A lone tryptophan marks the binding site on this HicB family protein from Nitrobacteraceae, in a loop near an exposed strand edge. All structures and binding outcomes described here came from a structure prediction model, and none was measured in an assay.

Target sequence: MPVYLAVIRKHDDGSYRVSFPDLPGLATSGDTLDEAIDEAVETLEDVAENWVNADGSTTLPKPRTIDELSADPAFVDAADGATIAEIDYEPAG

Starting minibinder, 73 residues: RRAKGVVFIGFDENLRPEIEQLAANLFRAGLLTPEELLRSMEEGHREEYGEPASEEERELFREAIEVALKRIQ

Predicted structure:
Amino acid sequence: MPVYLAVIRKHDDGSYRVSFPDLPGLATSGDTLDEAIDEAVETLEDVAENWVNADGSTTLPKPRTIDELSADPAFVDAADGATIAEIDYEPAG
Amino acid sequence: RRAKGVVFIGFDENLRPEIEQLAANLFRAGLLTPEELLRSMEEGHREEYGEPASEEERELFREAIEVALKRIQ
């Protein structure tokens, strides 16, 4: 089961945003940290359960480790001043 | 399921295939509609760059959404 690292940042409006370097474009949000993380878990569960690639396969995108991500300038910029966390989700069942 | 807090942050042409794949899977899971996704892309662009997306950029958003929709037919 792949484990995705998330970047968690509090925005000026007081909301928390959770983004996923290895699922580019995806973010979740919540009014509290706990809500934002809960939404991230549910979203990953739904994404993982329903994932279909263009070629018809169901292999999920490969997550990078923190060491691999630290070599990516885009991640370094996104994570500056933010919290990094693993989002633990369970496949359906 | 709770009201969604799913946000699509920005659009990067270098990541277009990944974004199209993600969008298709969000549509398949019922997590976003195409209209919500377009709005989220526009909001993400404004947050990232501090200005509204140009019409050319908006067309790129629509093209990616169209590709994603075709994948779930």
């Amino acid at each position: 089961m792949p484990v995705y690292l998330a970047v968690i940042r509090k925005h000026d409006d007081g909301s928390y945003r959770v983004s996923f370097p290895d699922l580019p474009g995806l973010a979740t949000s919540g009014d509290t940290l706990d809500e934002a993380i809960d939404e991230a878990v549910e979203t990953l569960e739904d994404v993982a359960e329903n994932w279909v690639n263009a070629d018809g396969s169901t292999t999920l995108p490969k997550p990078r480790t923190i060491d691999e991500l630290s070599a990516d300038p885009a991640f370094v910029d996104a994570a500056d001043g933010a919290t990094i966390a693993e989002i633990d989700y369970e496949p359906a069942g | 399921r709770r009201a969604k807090g799913v946000v699509f942050i920005g659009f990067d042409e270098n990541l277009r295939p990944e974004i199209e794949q993600l969008a298709a899977n969000l549509f398949r899971a019922g997590l976003l509609t195409p209209e919500e996704l377009l709005r989220s892309m526009e909001e993400g662009h404004r947050e990232e760059y501090g200005e509204p997306a140009s019409e050319e950029e908006r067309e790129l958003f629509r093209e990616a959404i169209e590709v994603a929709l075709k994948r779930i037919q």

The binder began with a short strand paired along target residues G25 to S29, and its first helix lay against that tryptophan, W51. Each design was compared with the best so far, called the parent sequence. All replacements were in the binder.

## Design 1: V7F/I9D

Strand residue V7 and loop residue I9 both touched target A27, and their backbones hydrogen-bonded to target A27 and G25, respectively. The pair of replacements was predicted to boost binding and was carried forward. The backbone bonds survived and F7 also reached target R17 and T28, although binder R1 lost its salt bridge to target D46. The ring's broader coverage may have helped, but neither replacement was tested alone.

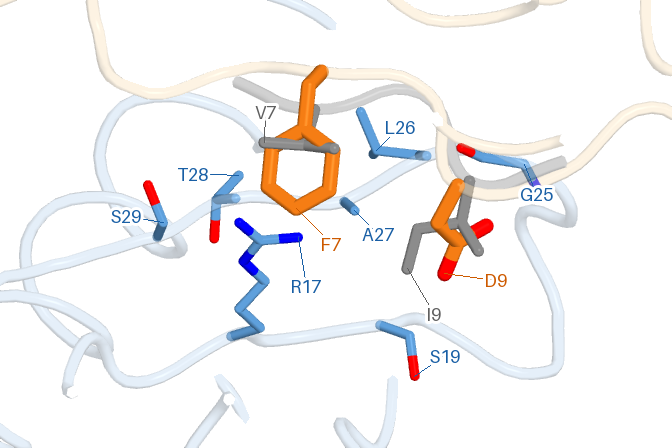
V7F/I9D beside target R17, G25, A27 and T28, with old side chains gray, new ones orange and target residues blue. Only one of the repeated predictions is pictured each time, with dashes for its possible hydrogen bonds; only those that persist from model to model count as bonds in the text.

## Design 2: L22I

L22, in the first helix, rested against target G25 and L26. Isoleucine scored about the same, so leucine stayed. I22 met target L23 and W51 instead, apparently trading one hydrophobic contact surface for a comparable one.

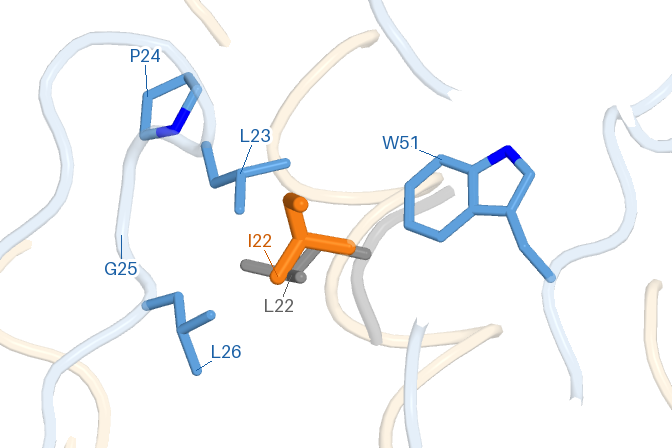
L22I among target L23, G25, L26 and W51.

## Design 3: A3S/K4E/A64V/I72V

In the opening loop, K4 grazed target E39, while A3 had no lasting target contact, nor did A64 and I72 in the third helix. This design was far superior by the score and became the parent sequence. Only S3 now brushed target E39, so contacts did not explain the gain. Effects on the binder's own fold were possible, with no single replacement identifiable as the cause.

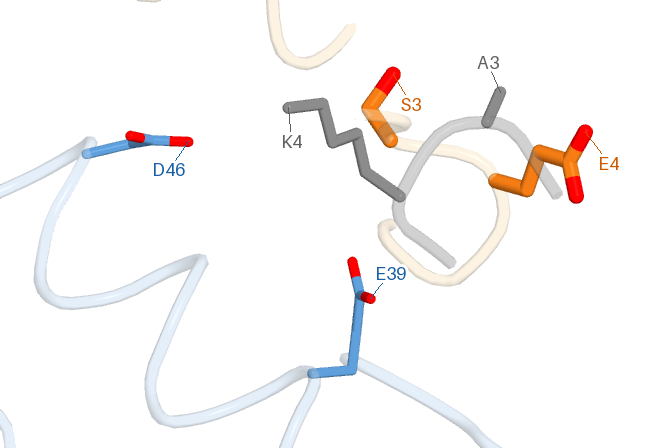
A3S/K4E near target E39 and D46.

## Design 4: V6I/L31I

Strand residue V6 lay against target T43, and loop residue L31 against target D46. Predicted binding fell sharply, and both replacements were dropped. The isoleucines kept those partners, but binder F7 lost target T28 and binder E47 lost a hydrogen bond to target H11. Altered bulk or branching against the target helix may have nudged the binder out of place.

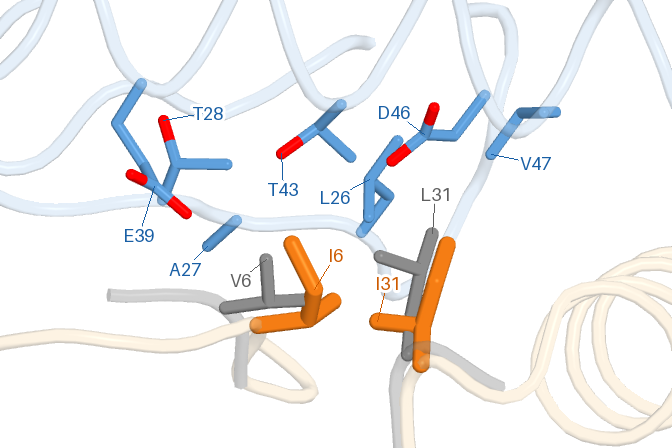
V6I/L31I facing target T43 and D46.

## Design 5: G44S

G44, in the second helix, made no sustained contact with the target. Serine proved superior by the score and joined the parent sequence. It made no such contact either, but replacing a flexible glycine may have steadied the helix.

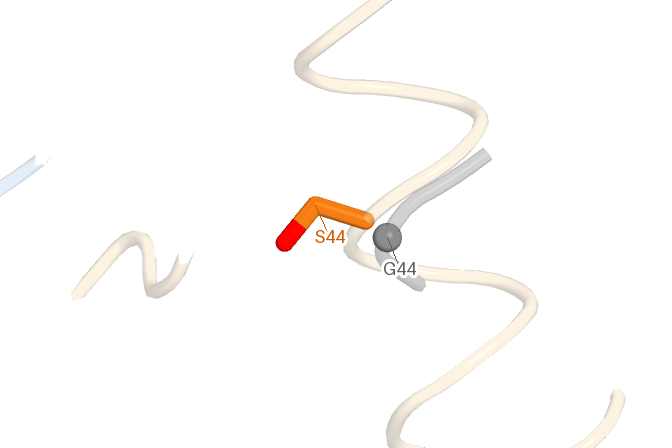
G44S, with no target residue near enough to draw.

## Design 6: F8M

The ring of strand residue F8 covered target G25. Methionine was predicted to diminish binding greatly and was not kept. M8 still touched that glycine, but binder F7 lost contact with target S29. Glycine leaves the backbone exposed, and a flat ring probably covered it better than a flexible chain.

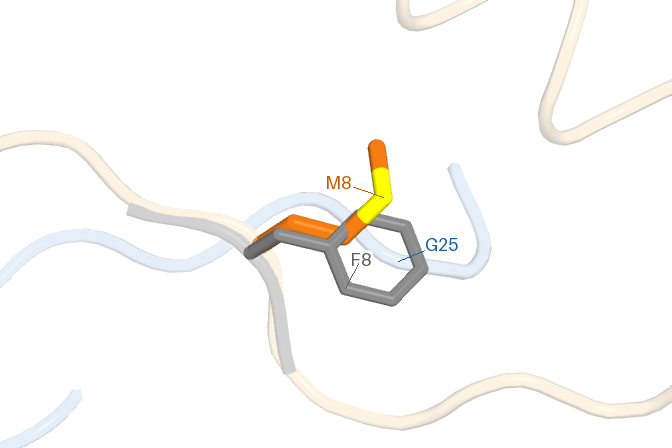
F8M next to target G25.

## Design 7: E18L/Q21Y/L26R/R71Q

In the first helix, Q21 touched target W51 and N53 and hydrogen-bonded to N53 and the A54 backbone. Binder E18 grazed target P24, binder L26 grazed target L26 and V47, and third-helix R71 grazed target A54. The combination was far inferior by the score and was discarded. It could not be placed reliably on the target. Losing the glutamine's hydrogen bonds or putting arginine near hydrophobic residues could have contributed.

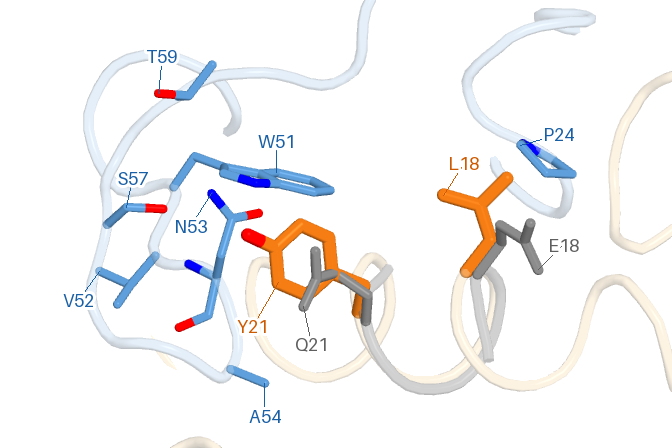
E18L/Q21Y laid onto the earlier design's pose, near target P24, W51, N53 and A54.

## Design 8: L22F/L26Y/R28L/E47Q

Binder L22 met target G25 and L26, while binder L26 lightly touched target L26 and V47. Further along that helix, R28 leaned on target N50 and V52, and second-helix E47 formed a salt bridge with target R17. A large loss of binding was predicted, and the parent sequence stood. The binder took a different pose, with F22 and Y26 against target P24 and W51, L28 on target V52, and Q47 hydrogen-bonded to target H11 and R17. The larger rings may have forced this less favorable arrangement.

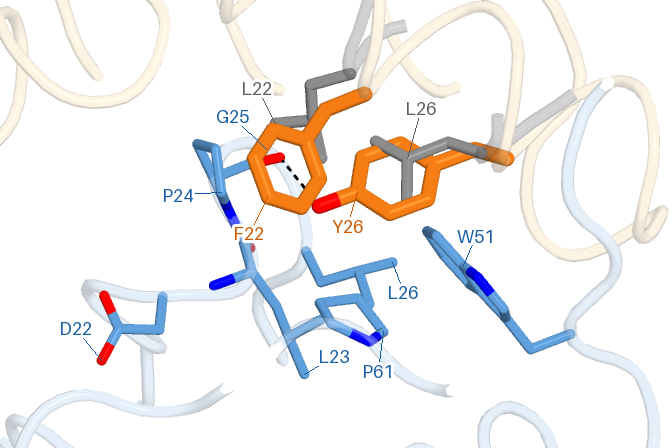
L22F/L26Y near target L23, P24, W51 and P61, with the old binder laid onto the new pose.

## Design 9: N25R

N25, in the first helix, sat against target W51 and hydrogen-bonded to the backbone of target V52. Arginine made the design far inferior by the score and was rejected. No dependable bound arrangement emerged, which suggested that a long, charged chain could not stand in for the short amide.

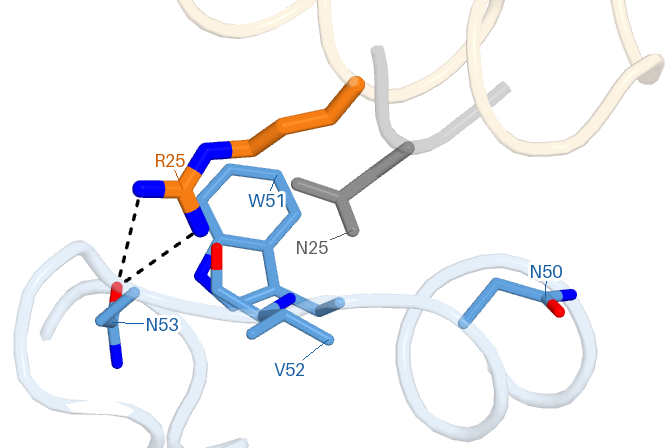
N25R beside target N50, W51, V52 and N53.

## Design 10: D9F

D9 held target G25 through a hydrogen bond between backbones. The score was essentially unchanged, and aspartate remained. F9 made the same bond, and binder E18 settled against target P24. Side-chain identity seemed to matter little where the backbone supplied the contact.

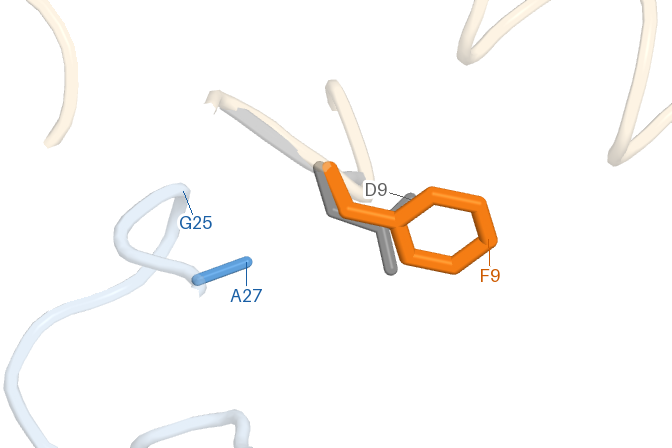
D9F near target G25 and A27.

## Design 11: L31Y

From its loop, L31 touched target D46. Tyrosine was predicted to diminish binding and was not adopted. Y31 added contact with target T43 and a hydrogen bond to target D46, and other contacts formed elsewhere, but binder A29 lost target N50. The contacts gave no clear explanation, though accommodating a larger, polar ring may have cost more than it returned.

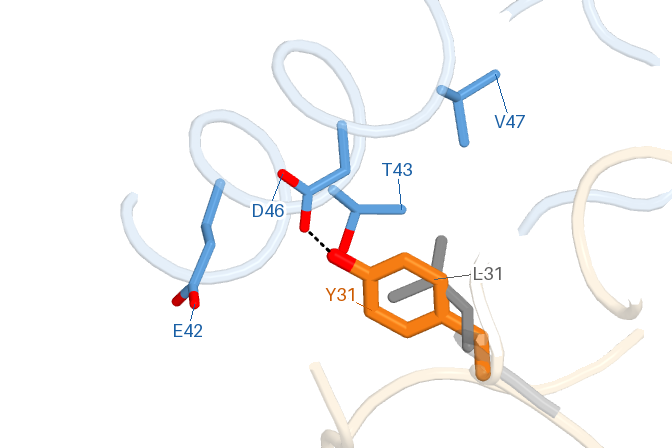
L31Y against target T43 and D46.

## Design 12: F7Y/L22A

F7 spanned target R17, A27, T28 and S29, and L22 covered target G25 and L26. By the score this pair was far inferior, so neither was retained. Y7 kept its backbone bond but lost target S29, and A22 only skimmed target P24. Binder E18 and L26 gained contacts, perhaps by closing into space the leucine had filled. Either that lost bulk or the added hydroxyl could have been costly.

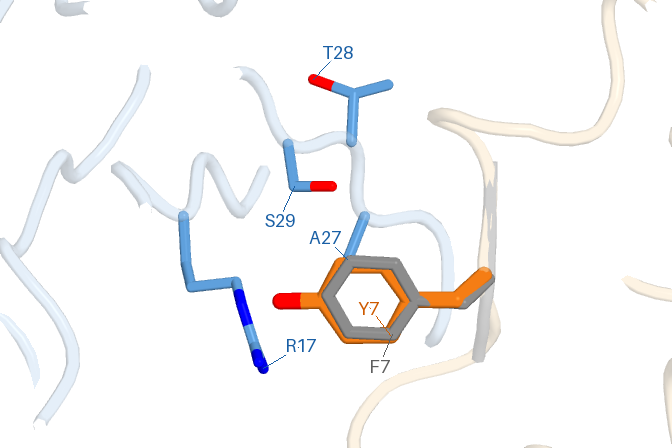
F7Y over target R17, A27, T28 and S29.

## Design 13: E47V/R71N

E47 paired its charge with target R17, while R71 just reached target A54. The result was inferior by the score, leaving the parent sequence in place. Neither new residue held a target contact. The missing salt bridge was a plausible cause, though it was not isolated.

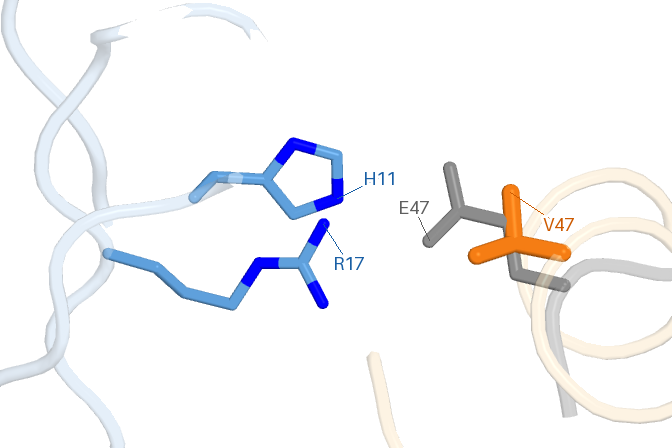
E47V near target H11 and R17.

## Design 14: F7Y/L22F/R28H/A29M

F7 lay across target R17 and A27 to S29, and L22 on target G25 and L26. R28 touched target N50 and V52, and its helix neighbor A29 touched target D46 and N50. Together the replacements were predicted to diminish binding severely, and they were set aside. Y7 preserved the ring's contacts, F22 met target L23, L26 and W51, H28 only grazed target N50, and M29 added target V47. Extra bulk under the first helix may have spoiled its fit.

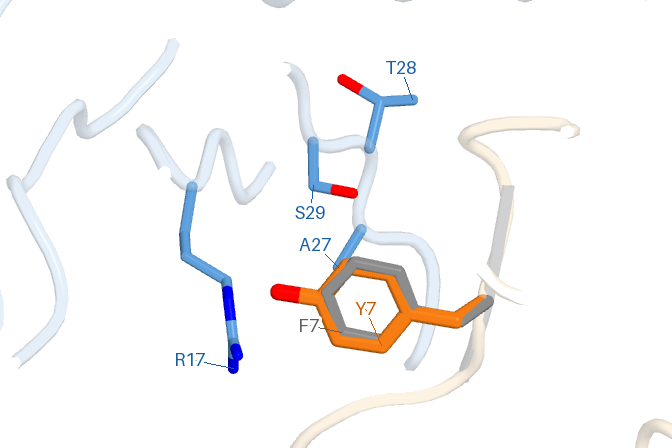
F7Y alongside target R17 and A27 to S29.

## Design 15: V6T/L22W/N25M/A29R

V6 contacted target T43, L22 target G25 and L26, N25 target W51 and V52, and A29 target D46 and N50. The parent sequence was far superior by the score and was retained. The variant had no reliable placement, possibly because three larger helix residues crowded the interface while the asparagine's hydrogen bond was removed.

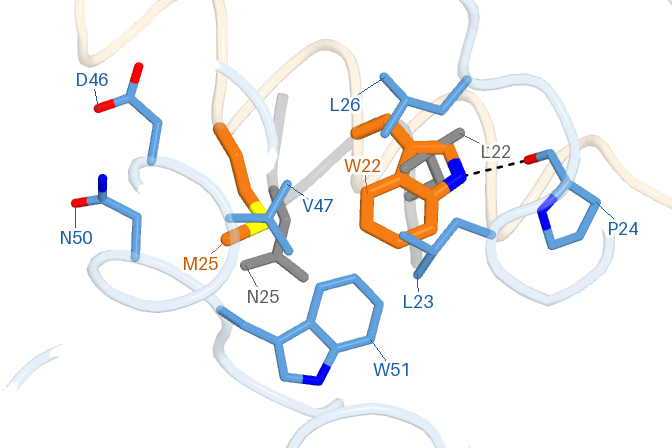
L22W/N25M among target L23, L26, N50 and W51.

## Design 16: N25L

The amide of N25 bonded to the target V52 backbone beside target W51. With leucine, computed binding dropped steeply, so asparagine stayed. L25 touched target V47, N50 and W51 without that bond, while binder V6, F7 and L31 lost target T43, S29 and D46, respectively. Since leucine is close to asparagine in size, and arginine also fared badly, the position appeared to need a short hydrogen-bonding side chain.

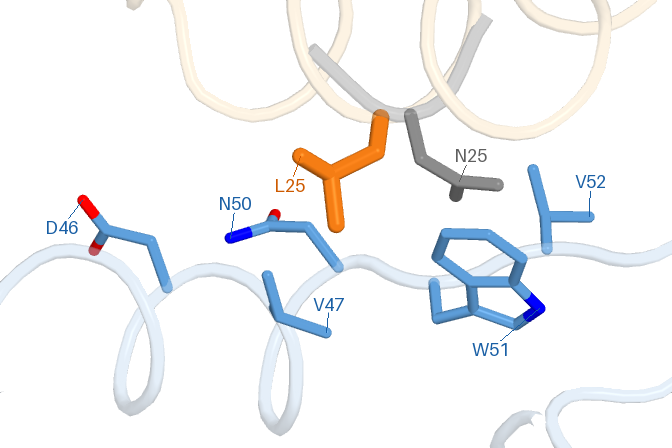
N25L near target V47, N50, W51 and V52.

## Design 17: F8L/I19W/L22R/L31F

F8 and L22 shared target G25, with L22 also on target L26. First-helix I19 brushed target P24, and L31 met target D46. This set was far inferior by the score and was not carried forward. Its position on the target was uncertain, so contacts offered no explanation, but a charge in the hydrophobic seat of L22 and the loss of the F8 ring were both plausible liabilities.

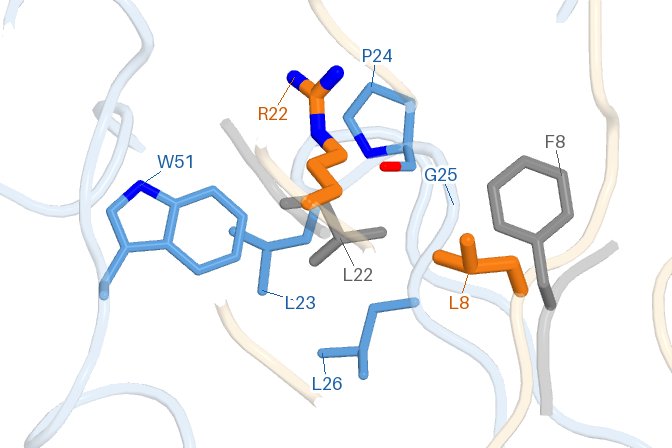
F8L/L22R beside target P24, G25, L26 and W51.

## What the target wants from a binder

Design 5 was the best overall, carrying A3S/K4E/V7F/I9D/G44S/A64V/I72V. It was far superior to the start by the score, and its interface was predicted with confidence.

Final sequence: RRSEGVFFDGFDENLRPEIEQLAANLFRAGLLTPEELLRSMEESHREEYGEPASEEERELFREVIEVALKRVQ

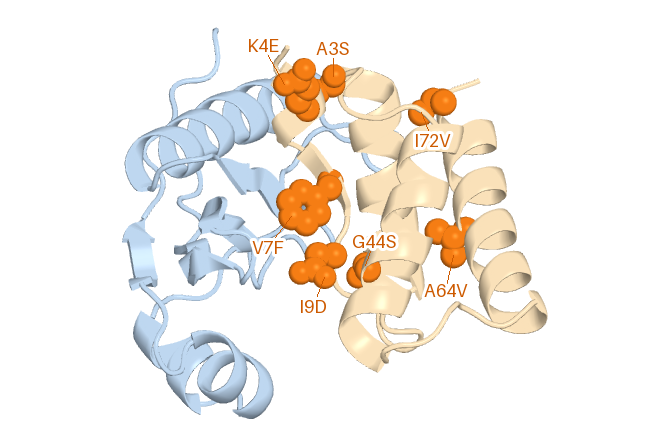
The final complex, with the target pale blue, the binder pale orange and side chains that differ from the start as orange spheres.

The predictions favored a strand paired with the target's edge, with the backbones of binder positions 5, 7 and 9 bonded to target S29, A27 and G25. The best design had valine at 6 and phenylalanine at 7 and 8, while position 9 accepted either aspartate or phenylalanine.

On the binder's first helix, they favored amides facing the target W51 loop, most clearly N25 and probably Q21, and a medium aliphatic residue, leucine or isoleucine, at 22. Binder R28, a small A29 and an aliphatic L31 covered target D46, N50 and V52, and acidic E47 paired with target R17.

The predictions disfavored F8M, N25R, N25L and L31Y individually. Aromatic, charged or very small residues at binder position 22, and loss of the E47 charge, also fared poorly, though only tested in combinations. Added contacts did not reliably improve predicted binding, whereas some replacements with little or no target contact did.